# A helical minibinder against an archaeal M48 peptidase domain protein

The binder covered a long, largely helical surface on an archaeal peptidase M48 domain-containing protein. Lysines marked one end, leucines and phenylalanines the middle, and aromatic and acidic residues the other end. The 68-residue binder laid two helices along it.

Target sequence: MKIEREIQQHIHKNGWNLNYDGNTATNIFGTEYNVTIQDTKGYFDLSNVQLRKKEITIKDACEFHQDVFNAEVGAEYMAYELAHEVAHTETYAIHSALAIGILGLGLVKTIQSKDPKTFLKWSSSALLATFLLSEVTAEVGAHFIHGAKIEGDFDLYKTLLDLL

Starting binder: AYLSAIVEAAGLILILRSFIDDLDDDDDDDNDDTKEHLEKLARIAEKFLKKVIEQYEAFIRRYRRRRN

Here is the predicted structure of the unmutated complex.
């Protein structure tokens, strides 16, 4: 109970617009996702969402960060990760549509050029753009849809903006 | 967020660098434009990874115990 309750309490205390009852999170469209907290499994397990299965998995960050960095990371970070994963369920259509569009145009250009390396260029561009856009839109959604914030200026969209 | 961004960026860099290596092995003049394009993408991903790691380290320093 402790960590799920602490996450729920953090969301409530800070007034985030994120619907989480300790077992399920509900996105802005009313779709429910089952939330599982990984309790000490491998260090390389990552927080994720499985859209078809309606499952969100949140890494238990407390032991990893204490063990590896001697850092006291707790429910605040895990609540933010939950907002990020819920935001993926709300924004994935944007970068999926972009990827399909880029790959579709890439196919046309490849047929015109008769050179498969043309498709390699377009598919590689789609991979990078989709990756960057996917993470940026999830961070933007976590912040502006759900009101989620984390101390320390730990925002991926700021990191992306610094690159440009 | 940070951990997944780091792992995914590293994976993307490896994929892009693998494609570049395959094109170098072919040693075809037609490959030069494609290699240059992939190098630009790889450099963008590498810069992103470096910045995310720097911000993650700053985040970790904020939560590290100051007294031992």
């Amino acid at each position: 109970m402790k960590i799920e309750r602490e996450i729920q309490q953090h969301i409530h205390k800070n007034g985030w617009n994120l619907n989480y009852d300790g077992n399920t999170a509900t996105n802005i469209f009313g779709t429910e996702y089952n939330v599982t907290i990984q309790d000490t499994k491998g260090y390389f397990d990552l927080s994720n969402v499985q859209l078809r299965k309606k499952e969100i998995t949140i890494k238990d960050a407390c032991e990893f960060h204490q063990d590896v960095f001697n850092a006291e990371v707790g429910a605040e970070y895990m609540a933010y990760e939950l907002a990020h994963e819920v935001a993926h369920t709300e924004t994935y259509a944007i970068h999926s549509a972009l990827a399909i569009g880029i790959l579709g145009l890439g196919l046309v250009k490849t047929i015109q050029s008769k050179d498969p390396k043309t498709f390699l260029k377009w598919s590689s561009s789609a991979l990078l753009a989709t990756f960057l856009l996917s993470e940026v839109t999830a961070e933007v959604g976590a912040h502006f849809i759900h009101g989620a914030k984390i101390e320390g200026d730990f925002d991926l969209y700021k990191t992306l903006l610094d690159l440009l | 967020a940070y951990l997944s961004a780091i792992v995914e960026a590293a994976g993307l860099i490896l994929i892009l660098r693998s494609f570049i290596d395959d094109l170098d092995d072919d040693d075809d003049d037609d490959n030069d434009d494609t290699k240059e394009h992939l190098e630009k993408l790889a450099r963008i991903a590498e810069k992103f990874l470096k910045k995310v790691i720097e911000q993650y380290e700053a985040f970790i320093r904020r939560y590290r115990r100051r007294r031992n």

Structures and binding effects here are a model's predictions, not measurements. Each variant was built on, and compared with, the working design, the best at that point.

## Leu16Ala and Lys47Asn

The Leu16Ala and Lys47Asn substitutions sharply reduced predicted affinity. Leu16, in the binder's first helix, had grazed target Ser124, and Lys47, in the second, had rested on target Leu163. Both swaps removed nonpolar bulk, but with no reliable pose neither could be singled out.

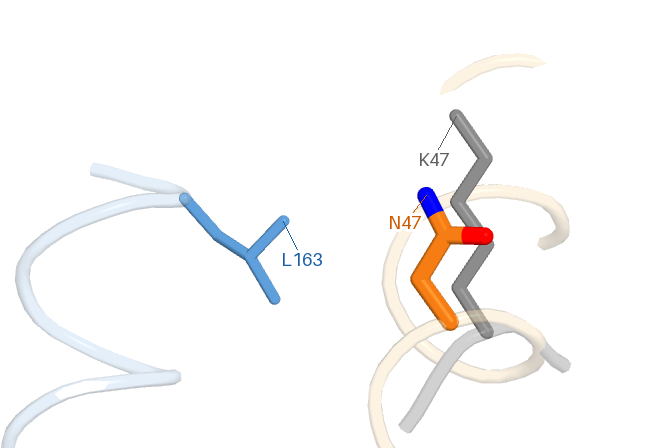
Lys47Asn near target Leu163, with the old side chain gray, the new one orange and target residues blue. Here and below, any dashes link polar atoms that lie close in one sampled model; a bond that most other predictions lack is treated as absent in the text.

## Ser4Phe and Leu38Phe

With Ser4Phe and Leu38Phe, modelled binding suffered badly. Binder Ser4 had brushed target Leu46, and Leu38 had packed against target Leu120. The rings may have been too bulky, though no trustworthy complex emerged to show it.

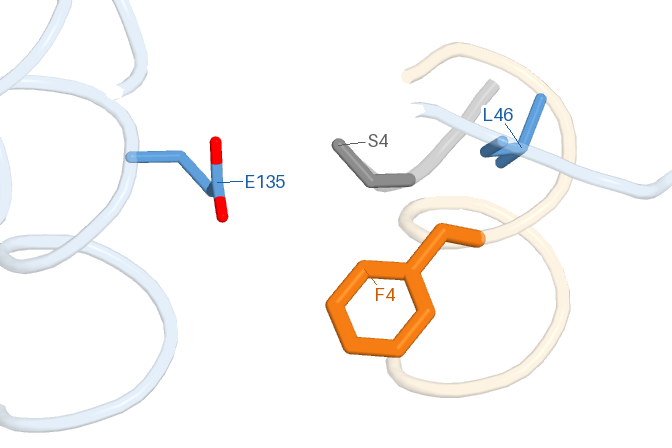
Ser4Phe with target Leu46 and Glu135.

## Asp33Asn and Ile60Arg

Asp33Asn and Ile60Arg made predicted binding much weaker. Neutralizing binder position 33 removed its salt bridge to target Lys121. Arg60 hydrogen-bonded to the backbone of target Phe69 and reached Ala71, but gave up isoleucine's packing on His65. Either loss could have mattered.

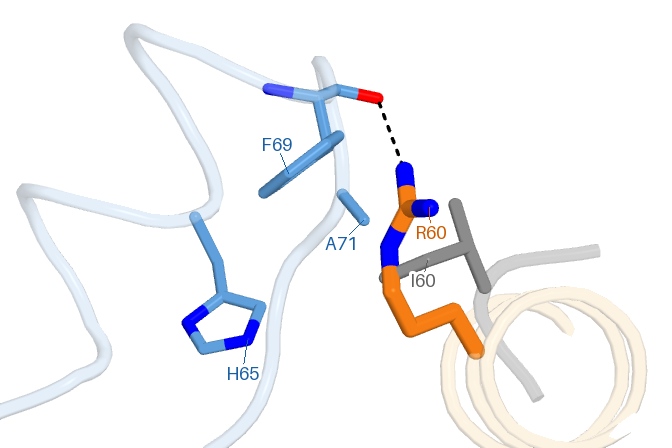
Ile60Arg with target His65, Phe69 and Ala71.

## Glu8Asp and His37Phe

With Glu8Asp and His37Phe, the modelled binder appeared to hold about as tightly, and the working design stayed. Asp8 still lay on target Phe131, near the like-charged Glu135. Phe37 kept histidine's packing on target Lys121 without its hydrogen bond to Ser125, suggesting that bond was dispensable or compensated.

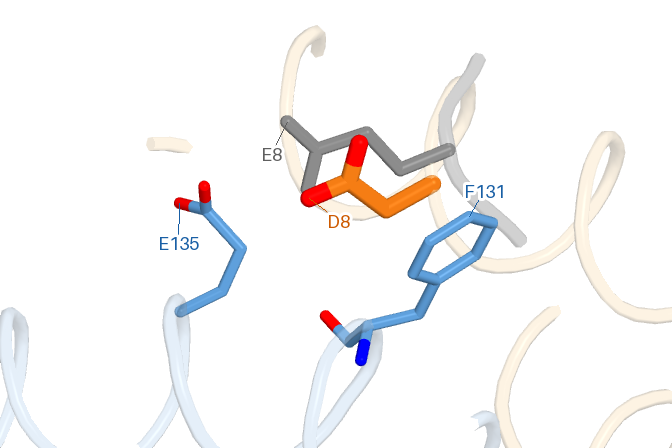
Glu8Asp with target Phe131 and Glu135.

## Lys47Phe, Phe48Ala, Val52Ala and Phe59Tyr

After Lys47Phe, Phe48Ala, Val52Ala and Phe59Tyr, the predicted interface was far less stable, with no dependable pose. All lay in the binder's second helix. Phe48 had contacted target Phe131, Leu132, Thr159 and Leu163, so losing its ring was a plausible, unisolated cause.

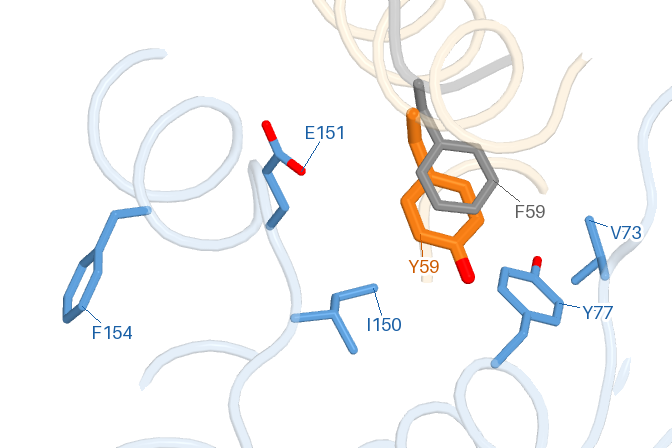
Phe59Tyr with target Val73, Tyr77 and Ile150.

## Phe59Met and Ile60Phe

There was reason to expect weaker binding from Phe59Met and Ile60Phe. Binder Met59 kept target Ile150 but released Val73 and Tyr77, which Phe60 picked up. Moving the ring along by one position apparently did not reproduce the original fit.

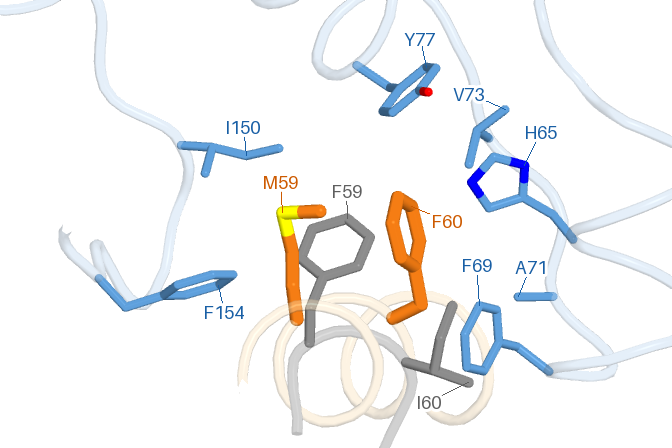
Phe59Met and Ile60Phe with target Phe69, Val73, Tyr77 and Ile150.

## Leu16Val and His37Phe

The Leu16Val and His37Phe substitutions greatly reduced predicted affinity and left the pose uncertain. Since His37Phe had been tolerated alongside Glu8Asp, suspicion fell on binder position 16, shortened again beside target Ser124.

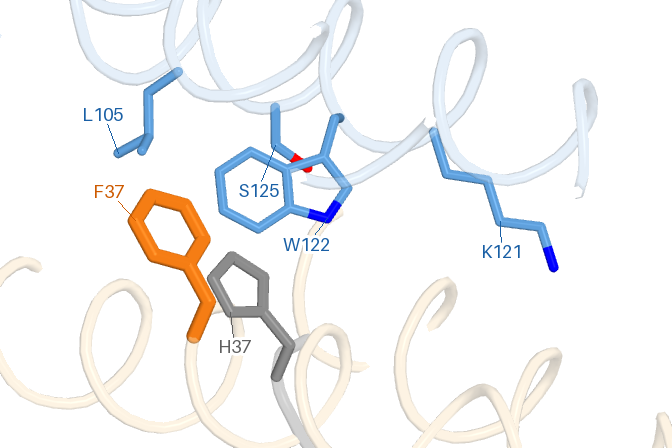
His37Phe with target Lys121 and Ser125.

## Tyr2Asn, Thr34Trp, Phe59Leu and Ile60Leu

With Tyr2Asn, Thr34Trp, Phe59Leu and Ile60Leu, computed binding suffered. Binder Asn2 lost tyrosine's contact with target Phe154, Leu59 left target Val73 and Tyr77, and Leu60 left target His65. Trp34 traded target Lys117 for Leu120 and Ser124, apparently too little compensation.

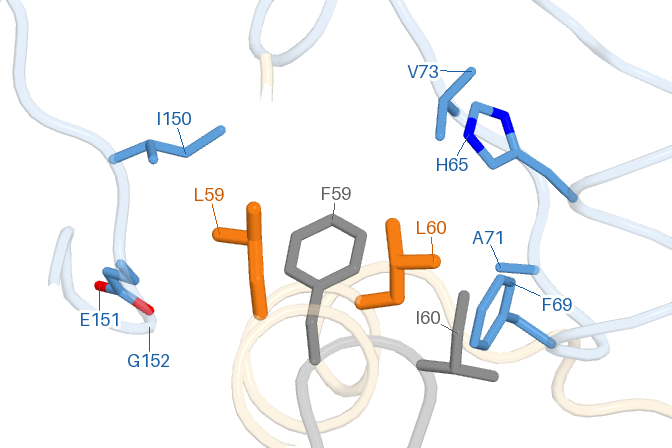
Phe59Leu and Ile60Leu with target His65, Phe69, Val73 and Ile150.

## Ala1Thr, Tyr2Met, Leu12Tyr and His37Leu

Ala1Thr, Tyr2Met, Leu12Tyr and His37Leu made predicted binding far weaker, and the binder could not be placed reliably. Leu12 had sat against target Leu127, Leu128 and Phe131, where a larger, hydroxyl-bearing ring might fit poorly. Losing the binder's ring at position 2 was another candidate.

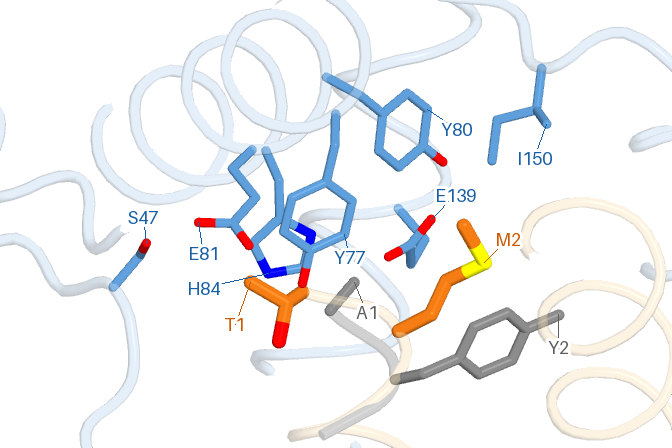
Ala1Thr and Tyr2Met with target Tyr77, Tyr80, Glu81 and His84.

## Asp28Pro and Leu41Tyr

With Asp28Pro and Leu41Tyr, the modelled binder appeared to bind less tightly. Pro28, in the binder's connecting loop, lost a marginal contact with target Lys117. Tyr41 kept leucine's partners and hydrogen-bonded to target Ser125, but binder His37 lost its own bond there and Ile44 left target Leu128. The larger ring may have disturbed its neighbors.

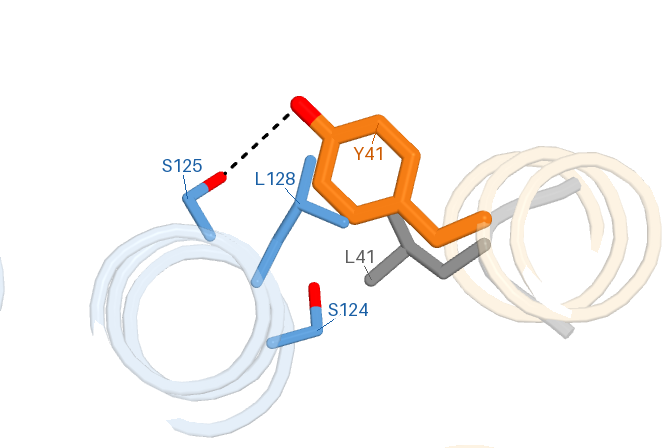
Leu41Tyr with target Ser124, Ser125 and Leu128.

## Ala1Met and Tyr2Phe

After Ala1Met and Tyr2Phe, the predicted interface was more stable, and this became the working design. Binder Met1 kept the backbone hydrogen bond to target Glu81 and packing on His84, while reaching Glu139, Leu156 and Leu160. Phe2 added target Tyr77 and Leu156 to Phe154. Broader nonpolar packing probably helped, although binder Gln55 lost its hydrogen bond to target Thr159.

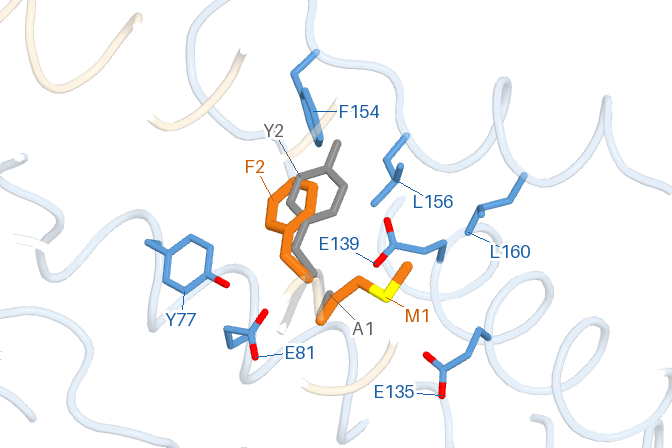
Ala1Met and Tyr2Phe with target Tyr77, Glu81, Glu139, Phe154 and Leu156.

## Leu16Phe, Phe19Asn, Phe59Tyr and Arg67Leu

There was reason to expect stronger binding from Leu16Phe, Phe19Asn, Phe59Tyr and Arg67Leu, and all were carried forward. Binder Phe16 packed on target Ser124 and Leu128, where leucine had made only glancing contact. Asn19 still touched target Leu120, Tyr59 kept target Tyr77 and Ile150, and Leu67 surrendered a salt bridge to target Glu72. Given the results with smaller residues, Phe16 was the likeliest contributor, though it was not isolated.

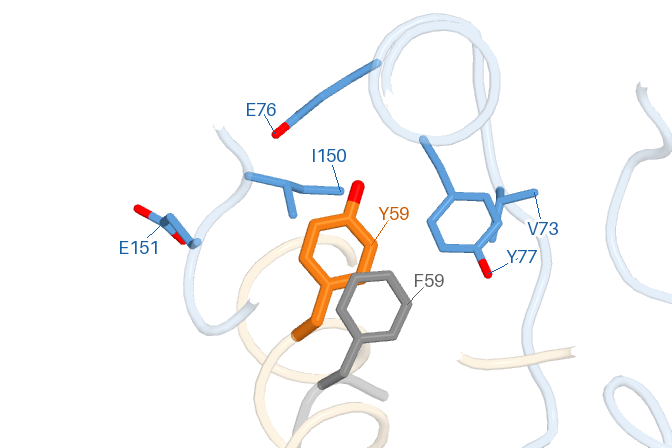
Phe59Tyr with target Val73, Glu76, Tyr77 and Ile150.

## Ser4Pro, Ala5Trp, Phe48Asp and Arg66Lys

The Ser4Pro, Ala5Trp, Phe48Asp and Arg66Lys substitutions reduced predicted affinity drastically, leaving no credible pose. Binder Asp48 put a charge where a ring had met target Phe131, Leu132, Leu156 and Leu163. Proline could also have distorted the binder's first helix.

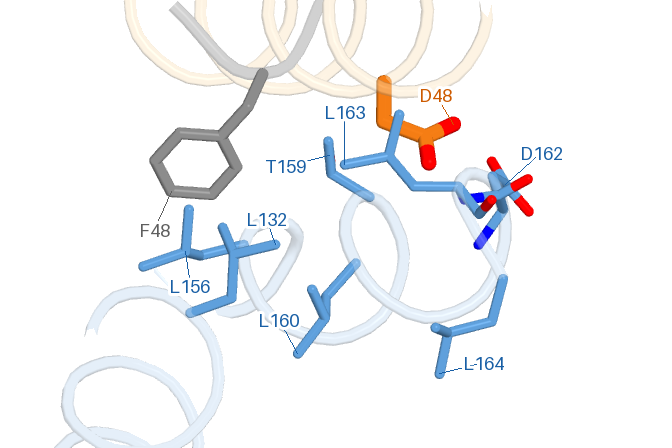
Phe48Asp, overlaid on the working design's pose, with target Leu132, Leu156 and Leu163.

## Val7Leu and Glu8Phe

With Val7Leu and Glu8Phe, modelled binding suffered heavily. Binder Leu7 retained target Phe44, Leu46 and Phe64, while Phe8 stayed on target Phe131 and removed the like-charge pairing with Glu135. These contacts did not explain the drop.

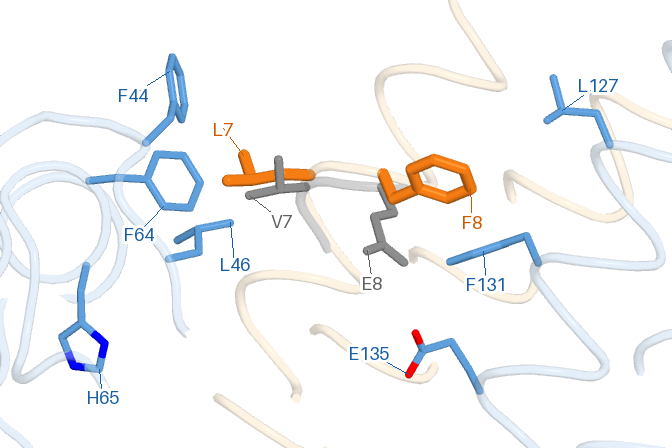
Val7Leu and Glu8Phe with target Phe44, Leu46, Phe64, Phe131 and Glu135.

## Ile6Val and Phe48His

Ile6Val and Phe48His made predicted binding much weaker. The shorter binder Val6 lost target Phe64 and Phe69, and His48 retained only target Leu132. A smaller, polar ring seemed a poor match for this greasy patch, though both swaps cost packing.

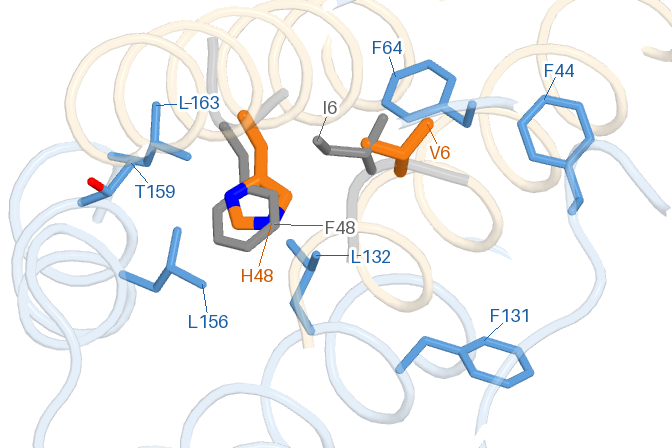
Ile6Val and Phe48His with target Phe64, Phe131, Leu132 and Leu163.

## Phe16Ser and Arg64Leu

With Phe16Ser and Arg64Leu, the modelled binder appeared to bind far less tightly and had no well-defined pose. Binder Arg64 had only skimmed target Phe69 and Asn70, so removing Phe16 from target Ser124 and Leu128 seemed the likelier cause.

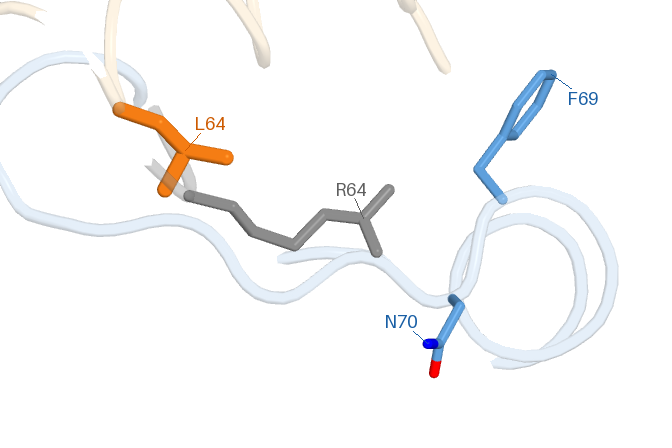
Arg64Leu, overlaid on the working design's pose, with target Phe69 and Asn70.

## Leu12Ile and Gln55Trp

After Leu12Ile and Gln55Trp, the predicted interface was more stable, and both were kept. Binder Ile12 held target Leu127 and Phe131 but released Leu128. Gln55 had touched target Asp155 and, in the working design's latest model, hydrogen-bonded to Thr159. Trp55 instead packed on target Ile150, Gly152 and Phe154 and hydrogen-bonded to the Gly152 backbone. An indole offers both a broad face and a donor, which plausibly suited this loop.

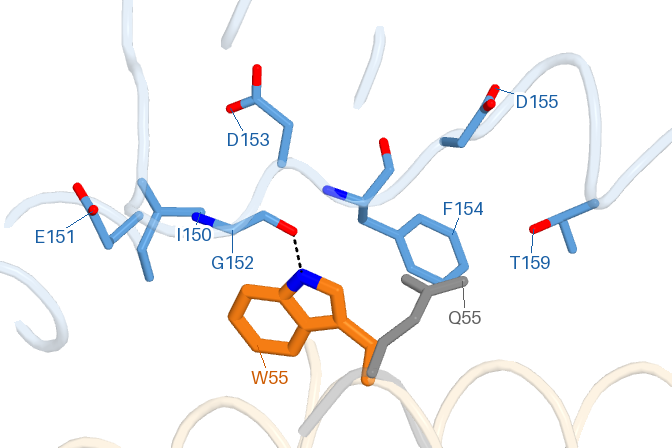
Gln55Trp with target Ile150, Gly152, Phe154, Asp155 and Thr159.

## What this target wants from a binder

That last variant was the best overall, with a confidently modelled interface and far better predicted binding than the start.

Final binder: MFLSAIVEAAGIILIFRSNIDDLDDDDDDDNDDTKEHLEKLARIAEKFLKKVIEWYEAYIRRYRRRLN

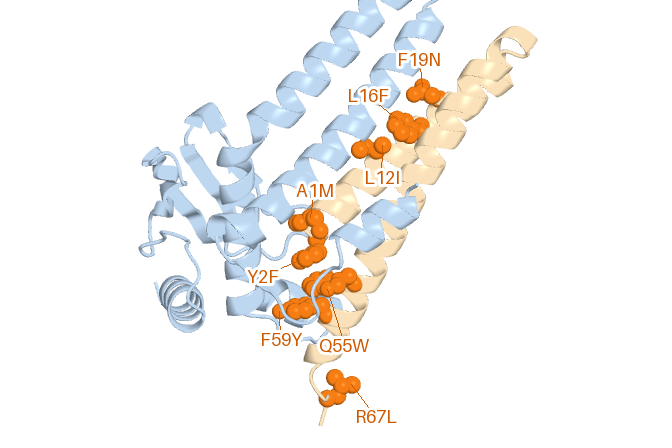
The final complex, with the target pale blue, the binder pale orange and side chains that differ from the start as orange spheres.

The predictions favor large hydrophobic side chains along the target's middle: binder Phe48 against target Phe131, Leu132 and Leu163, and binder Phe16 against target Ser124, Leu127 and Leu128, supported by aliphatic binder residues at 12, 38 and 41.

Toward the binder's termini, they favor Met1 near target His84 and Glu139, Phe2 on target Phe154, Trp55 on the loop around target Gly152, and an aromatic at 59 against target Tyr77 and Ile150, with Ile60 on target His65 and Phe69. Salt bridges from binder Asp33, Lys51 and Arg62 to target Lys121, Asp162 and Glu151 complete the modelled interface.

They disfavor shrinking binder position 16, placing small or polar residues at 48, and removing the rings at 2 or 59. Added bulk is no general remedy, since variants enlarging positions 4, 7, 8, 12, 38 or 41 fared worse. Every swap was tested alongside others, so these preferences remain inferences.